Mutating a nanobody against a Sphingobacteriaceae carrier domain-containing protein

An asparagine in a loop of the target, a carrier domain-containing protein from Sphingobacteriaceae, was the most distinctive residue of the site: the nanobody's CDR1 and CDR3 loops converged on it. Structures and effects on binding alike were computed, not measured.

Target sequence: MTIKEALTTKAENLSLSSAKVELALYEANFDGATEYNAELQGMQLDLVYVTLLLESISVSEVREDDVSIKFTSDLKGIVSAIMRKWGLVDPFAPARPTVKQKQIW

Starting nanobody: QVQLQESGGGLVQAGGSLRLSCKASGILVKNYNLTWYRQAPGKERELVALIFGKSITVTVDSVKGRFTISRDNVQNTVYLEMNNLKPEDTAVYYCNAENQRRGLDYWGQGTQVTVSS

Numbered sequentially along each chain, that asparagine was target N29, hydrogen-bonded by binder N33, N99, Q100 and R101. In CDR2, binder F52 lay against a largely helical, nonpolar patch, and K54 formed a salt bridge with target E27. Binder T59 and D61 paired backbone to backbone with target V89 and G87. Each candidate was made from the incumbent, the best design up to that point.

N33L/L50A in the binder was predicted to weaken binding greatly, and yielded no reliable model of the complex. Binder N33 had hydrogen-bonded to target N29 and the backbone of A28, while L50 had only grazed target M43 and L47. A leucine side chain cannot make those bonds, a plausible cost, although the two mutations were not separated.

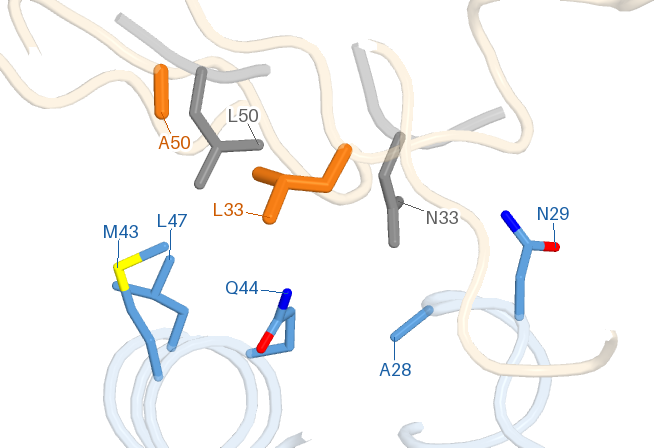
N33L/L50A near target A28, N29, M43 and L47, with old side chains gray, new ones orange and target residues blue. Dashes in these pictures mark polar contacts in a single prediction; the description keeps to bonds found in a majority of the models.

Next came L50H/K54H, which worsened predicted binding. Binder H50 stayed at the margin, and H54 still rested on target E27 but without the salt bridge, as expected of a mostly neutral side chain. New contacts from binder N33 to target Q44 and binder V58 to target L47 apparently did not compensate for the pair.

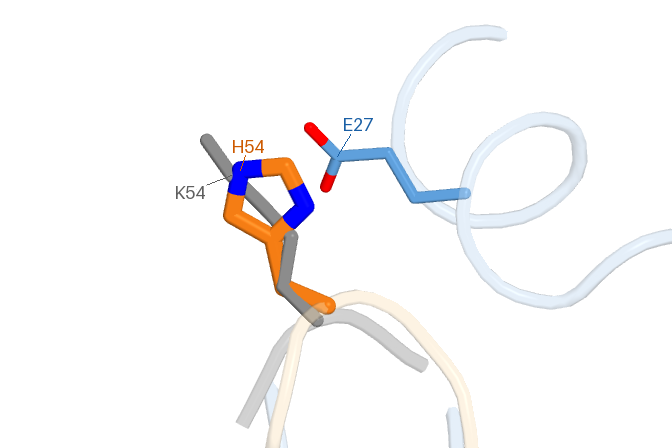
K54H beside target E27.

For K54E/V58N, the computed verdict was little change, and the incumbent stayed. Binder E54 lost contact with the like-charged target E27. At binder position 58, packing on target M83 and L88 gave way to packing on V89 and a hydrogen bond to its backbone. Either the salt bridge mattered little or the new contacts offset its loss.

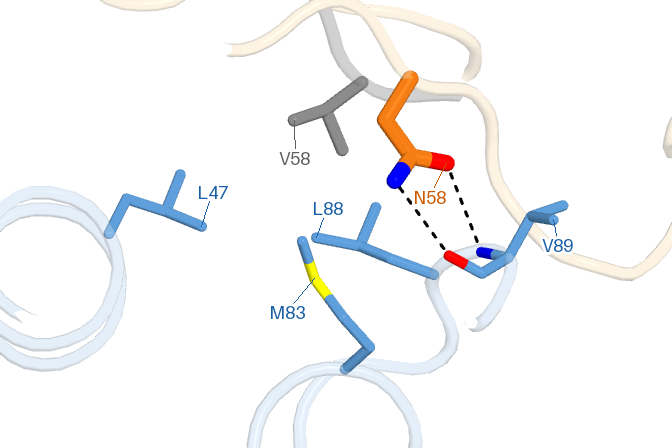
V58N among target L47, M83, L88 and V89.

Against the incumbent, F52H/I56V was predicted to make a poorer binder. Binder F52 had touched target A28, F30, Q44, L47 and V48; histidine added a hydrogen bond to the Q44 backbone but gave up A28 and F30. Since binder V56 still met target T51, the smaller, more polar ring seemed the likelier cause.

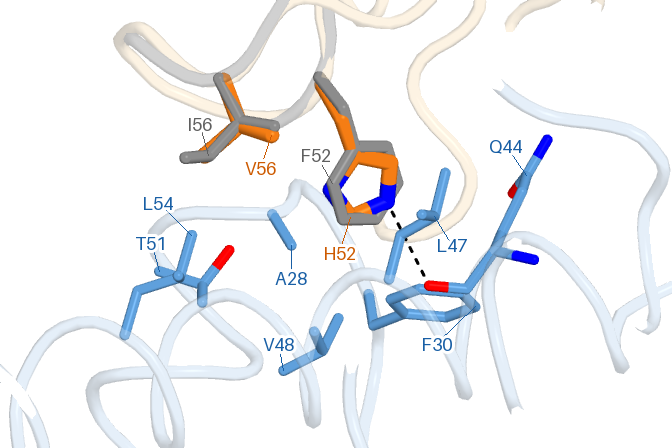
F52H/I56V with target A28, F30, Q44, L47, V48 and T51.

N33R/E98N in the nanobody weakened modelled binding. Binder R33 leaned on target Q44 instead of bonding to A28 and N29, and N98 lost the glutamate's hydrogen bond to target Q44. The bond from binder N99 to target N29 and the salt bridge to E27 also disappeared, suggesting that the long arginine fitted this polar cluster poorly.

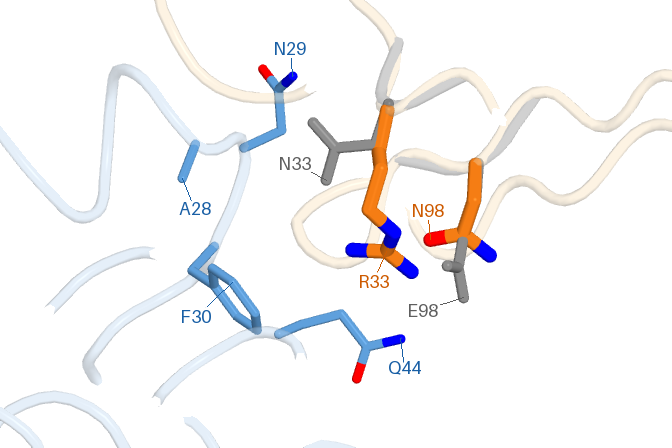
N33R/E98N near target A28, N29, F30 and Q44.

Then came L50S/R101Y, which made predicted binding far worse. Binder S50 made no lasting contact. Binder R101 had lain along target Y26, N29, F30 and D31, whereas tyrosine packed against I3, F30 and T34. The backbone pairing of this position with target N29 was lost, as were the hydrogen bonds of binder N33, so the hold on the loop appeared to have shifted.

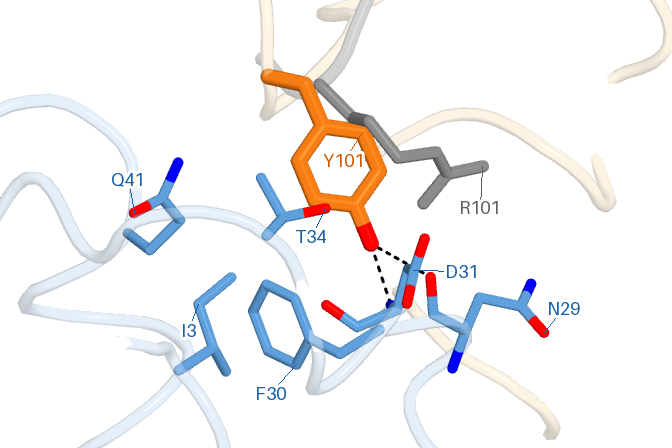
R101Y near target I3, N29, F30, D31 and T34, with the old binder laid onto the new pose.

The computed verdict on I56F/N99R was detrimental. Binder F56 extended its packing from target T51 to L47, V50 and L54 as well, but R99 only brushed target N29, where asparagine had hydrogen-bonded. Binder K54 also left target E27. The broader nonpolar contact seemingly could not repay these losses.

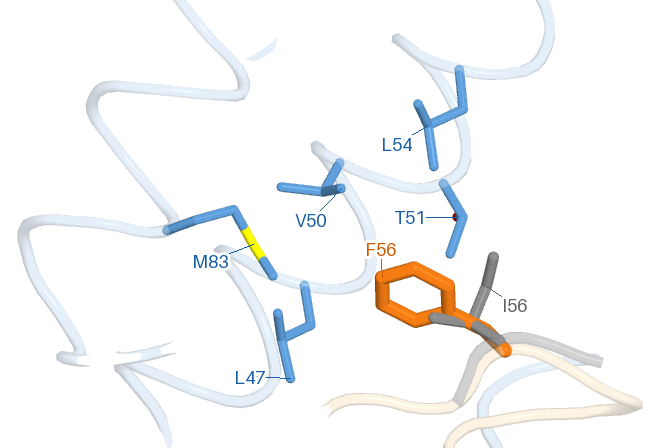
I56F against target L47, V50, T51 and L54.

Compared with the incumbent, F52Y/Q100N was expected to bind far more poorly. Binder Y52 gained a hydrogen bond to the target Q44 backbone but lost F30. Binder N100 kept its backbone pairing with target N29 but no longer bonded to Q41 and Q44, probably because it was a methylene shorter. Either mutation could have been responsible.

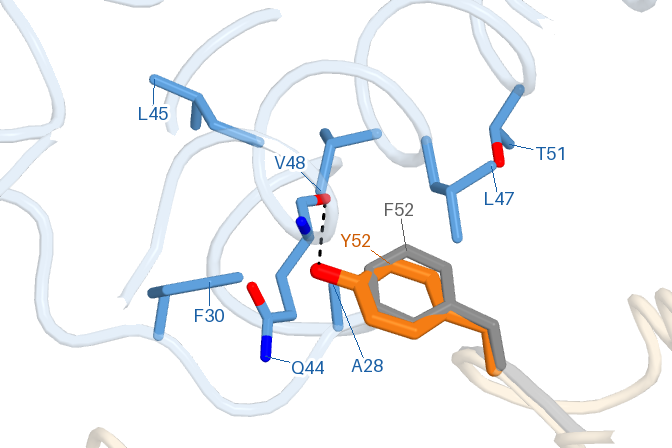
F52Y among target A28, F30, Q44, L47 and V48.

F52W/K54P in the binder strengthened predicted binding, and this candidate became the incumbent. Binder W52 packed against target M43, Q44 and L47, giving up A28, F30 and V48, while P54 touched target E27 without a salt bridge. Binder N33, S55 and I56 gained packing on target N29, T51 and L47, respectively. Proline restricts the backbone and may have settled CDR2 favorably, but its share was not isolated.

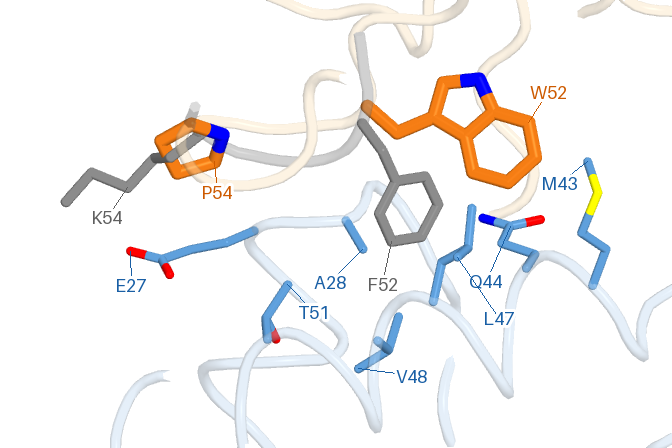
F52W/K54P with target E27, A28, M43, Q44, L47 and V48.

S55G/R101N followed, which sharply worsened predicted binding and left the nanobody without a dependable placement. Binder S55 had touched target T51, and R101 had stretched along Y26, N29, F30 and D31. Glycine may have loosened CDR2, and asparagine was probably too short to cover the arginine's surface.

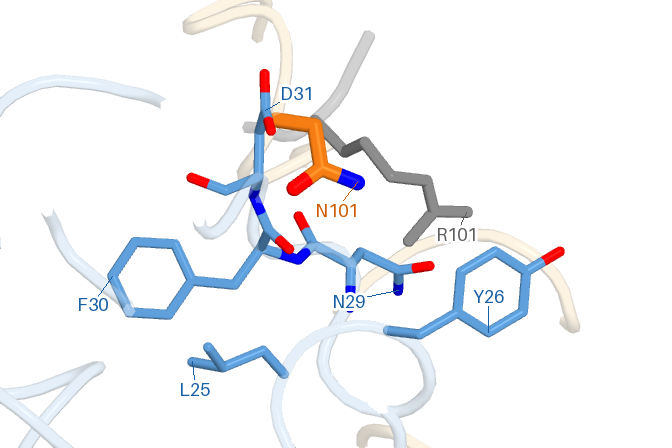
R101N near target Y26, N29, F30 and D31, with the variant laid onto the earlier design's pose.

For Y32S/N99Y, the computed verdict was strongly detrimental. Binder S32 lost the tyrosine's glancing contact with target N29. Binder Y99 still packed against that asparagine, but neither it nor binder N33 hydrogen-bonded to it any longer. Bulk appeared to be a poor substitute for a well-placed amide.

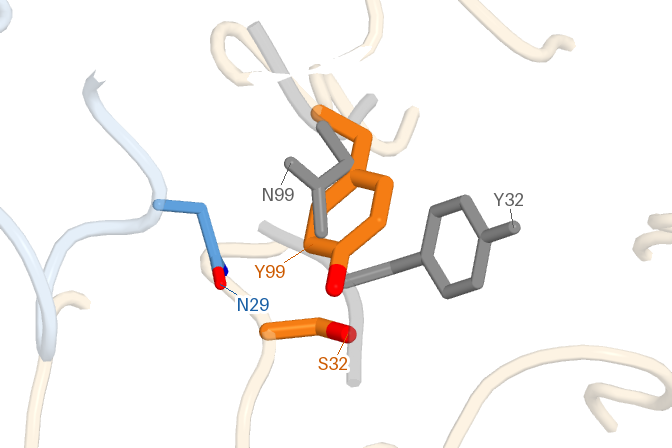
Y32S/N99Y around target N29.

Against the incumbent, V58K/Q100D was predicted to give a much poorer binder, with no trustworthy pose. Binder V58 had rested on target M83 and L88, and Q100 had engaged target N29, F30 and D31. In that arrangement, lysine would have brought charge to a nonpolar patch and aspartate would have approached the acidic D31, both plausible penalties.

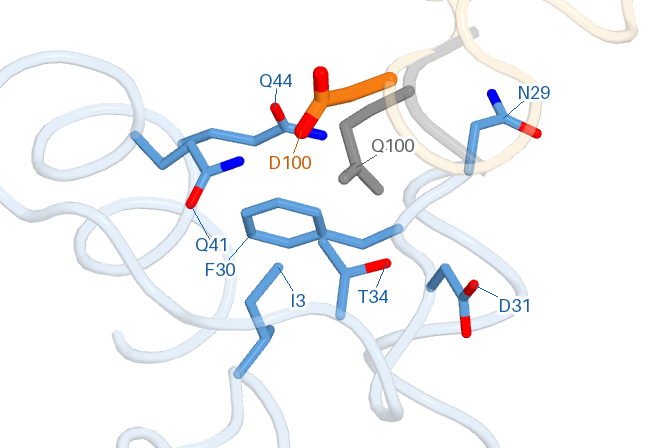
Q100D near target N29, F30, D31, Q41 and Q44, with the variant laid onto the earlier design's pose.

N31H/W52T in the nanobody greatly weakened modelled binding, and the complex could not be placed with confidence. Binder N31 had only skimmed target N29, whereas W52 had covered target M43, Q44 and L47. Replacing that large ring with a small polar side chain was the more likely source of the damage.

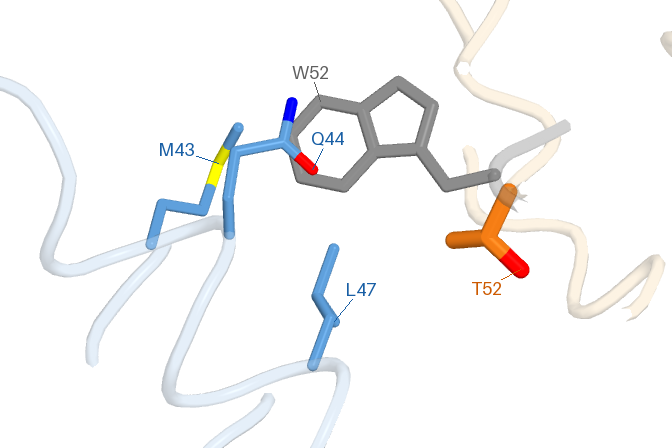
W52T beside target M43, Q44 and L47.

Next came W52F/S55L, which improved predicted binding and became the incumbent, with P54 carried forward. The restored binder F52 regained target A28, F30 and V48. Binder L55 reached target E55 as well as T51, while I56 moved from target T51 to V50. Leucine's longer nonpolar side chain probably covered more of the helix, though the gain belonged to the pair.

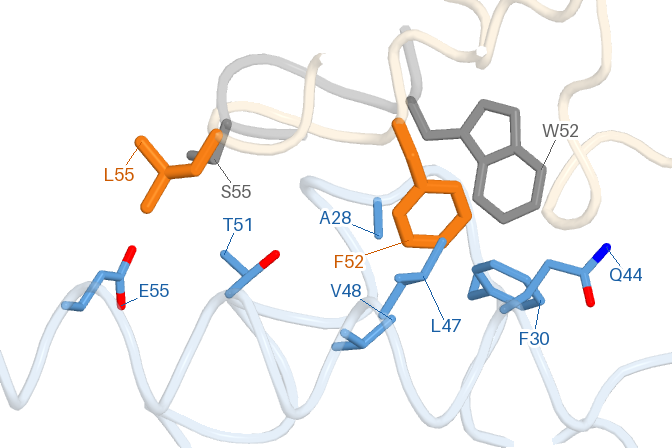
W52F/S55L with target A28, F30, Q44, L47, V48, T51 and E55.

The computed verdict on L28I/V58T was essentially neutral, and the incumbent was kept. Binder position 28 made no persistent contact with either side chain. Binder T58, branched like valine and similar in size, retained target M83 and L88 while losing V89, which suggested that this patch tolerated a hydroxyl group.

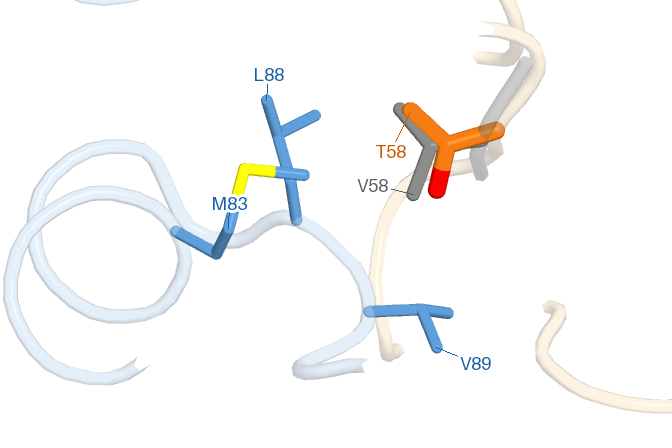
V58T against target M83, L88 and V89.

Relative to the incumbent, N33D/L50Y was predicted to bind far more poorly, and no reliable pose emerged. Aspartate lacks the amide donor with which binder N33 presumably bonded to the target A28 backbone. Tyrosine may also have crowded the space where binder L50 had packed against target L88.

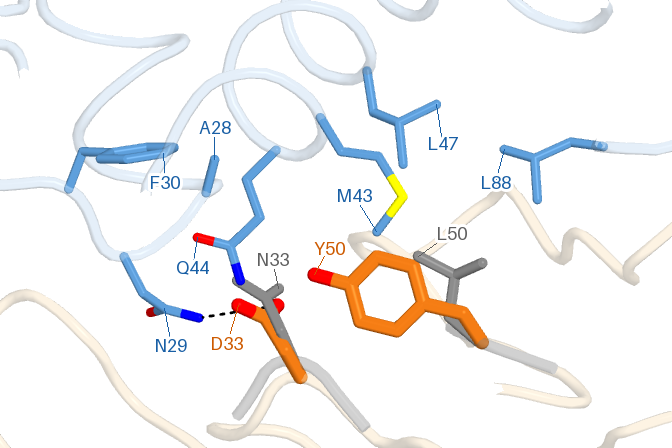
N33D/L50Y near target A28, N29, M43, L47 and L88.

The best design overall was the W52F/S55L candidate, which differed from the start only by K54P/S55L, since position 52 had returned to phenylalanine. It was predicted to bind far better than the starting nanobody, and its interface was modelled with confidence.

Final nanobody: QVQLQESGGGLVQAGGSLRLSCKASGILVKNYNLTWYRQAPGKERELVALIFGPLITVTVDSVKGRFTISRDNVQNTVYLEMNNLKPEDTAVYYCNAENQRRGLDYWGQGTQVTVSS

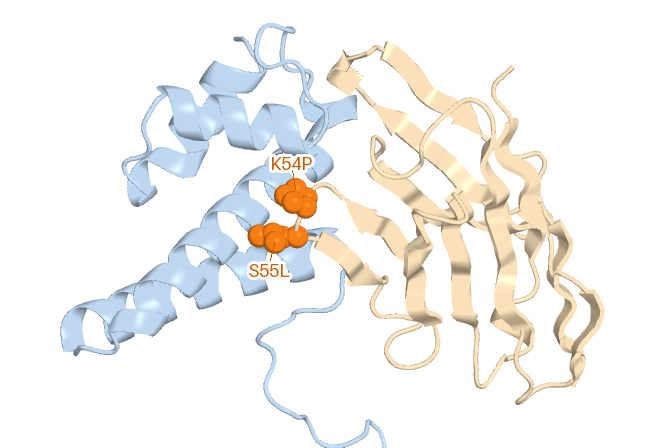
The whole final complex, with the target pale blue, the binder pale orange and side chains that differ from the start as orange spheres.

The predictions favored a binder that held the target's N29 loop with hydrogen bonds and covered the neighboring helical surface with nonpolar side chains. At the loop, this meant keeping the amides of binder N33, N99 and Q100 and the long side chain of R101. Every candidate that altered one of them fared worse, although each carried a second mutation. On the helical surface, it meant phenylalanine or tryptophan at binder position 52, proline at 54 and leucine at 55, with no evident need for a salt bridge to target E27.

Near target M83, L88 and V89, the predictions accepted a small, uncharged residue at binder position 58, beside the backbone pairing of T59 and D61. They disfavored candidates with a small or more polar residue at binder position 52, a charge at 33, 58, 99 or 100, extra bulk in place of the asparagines facing target N29, or any of the tested replacements for binder L50.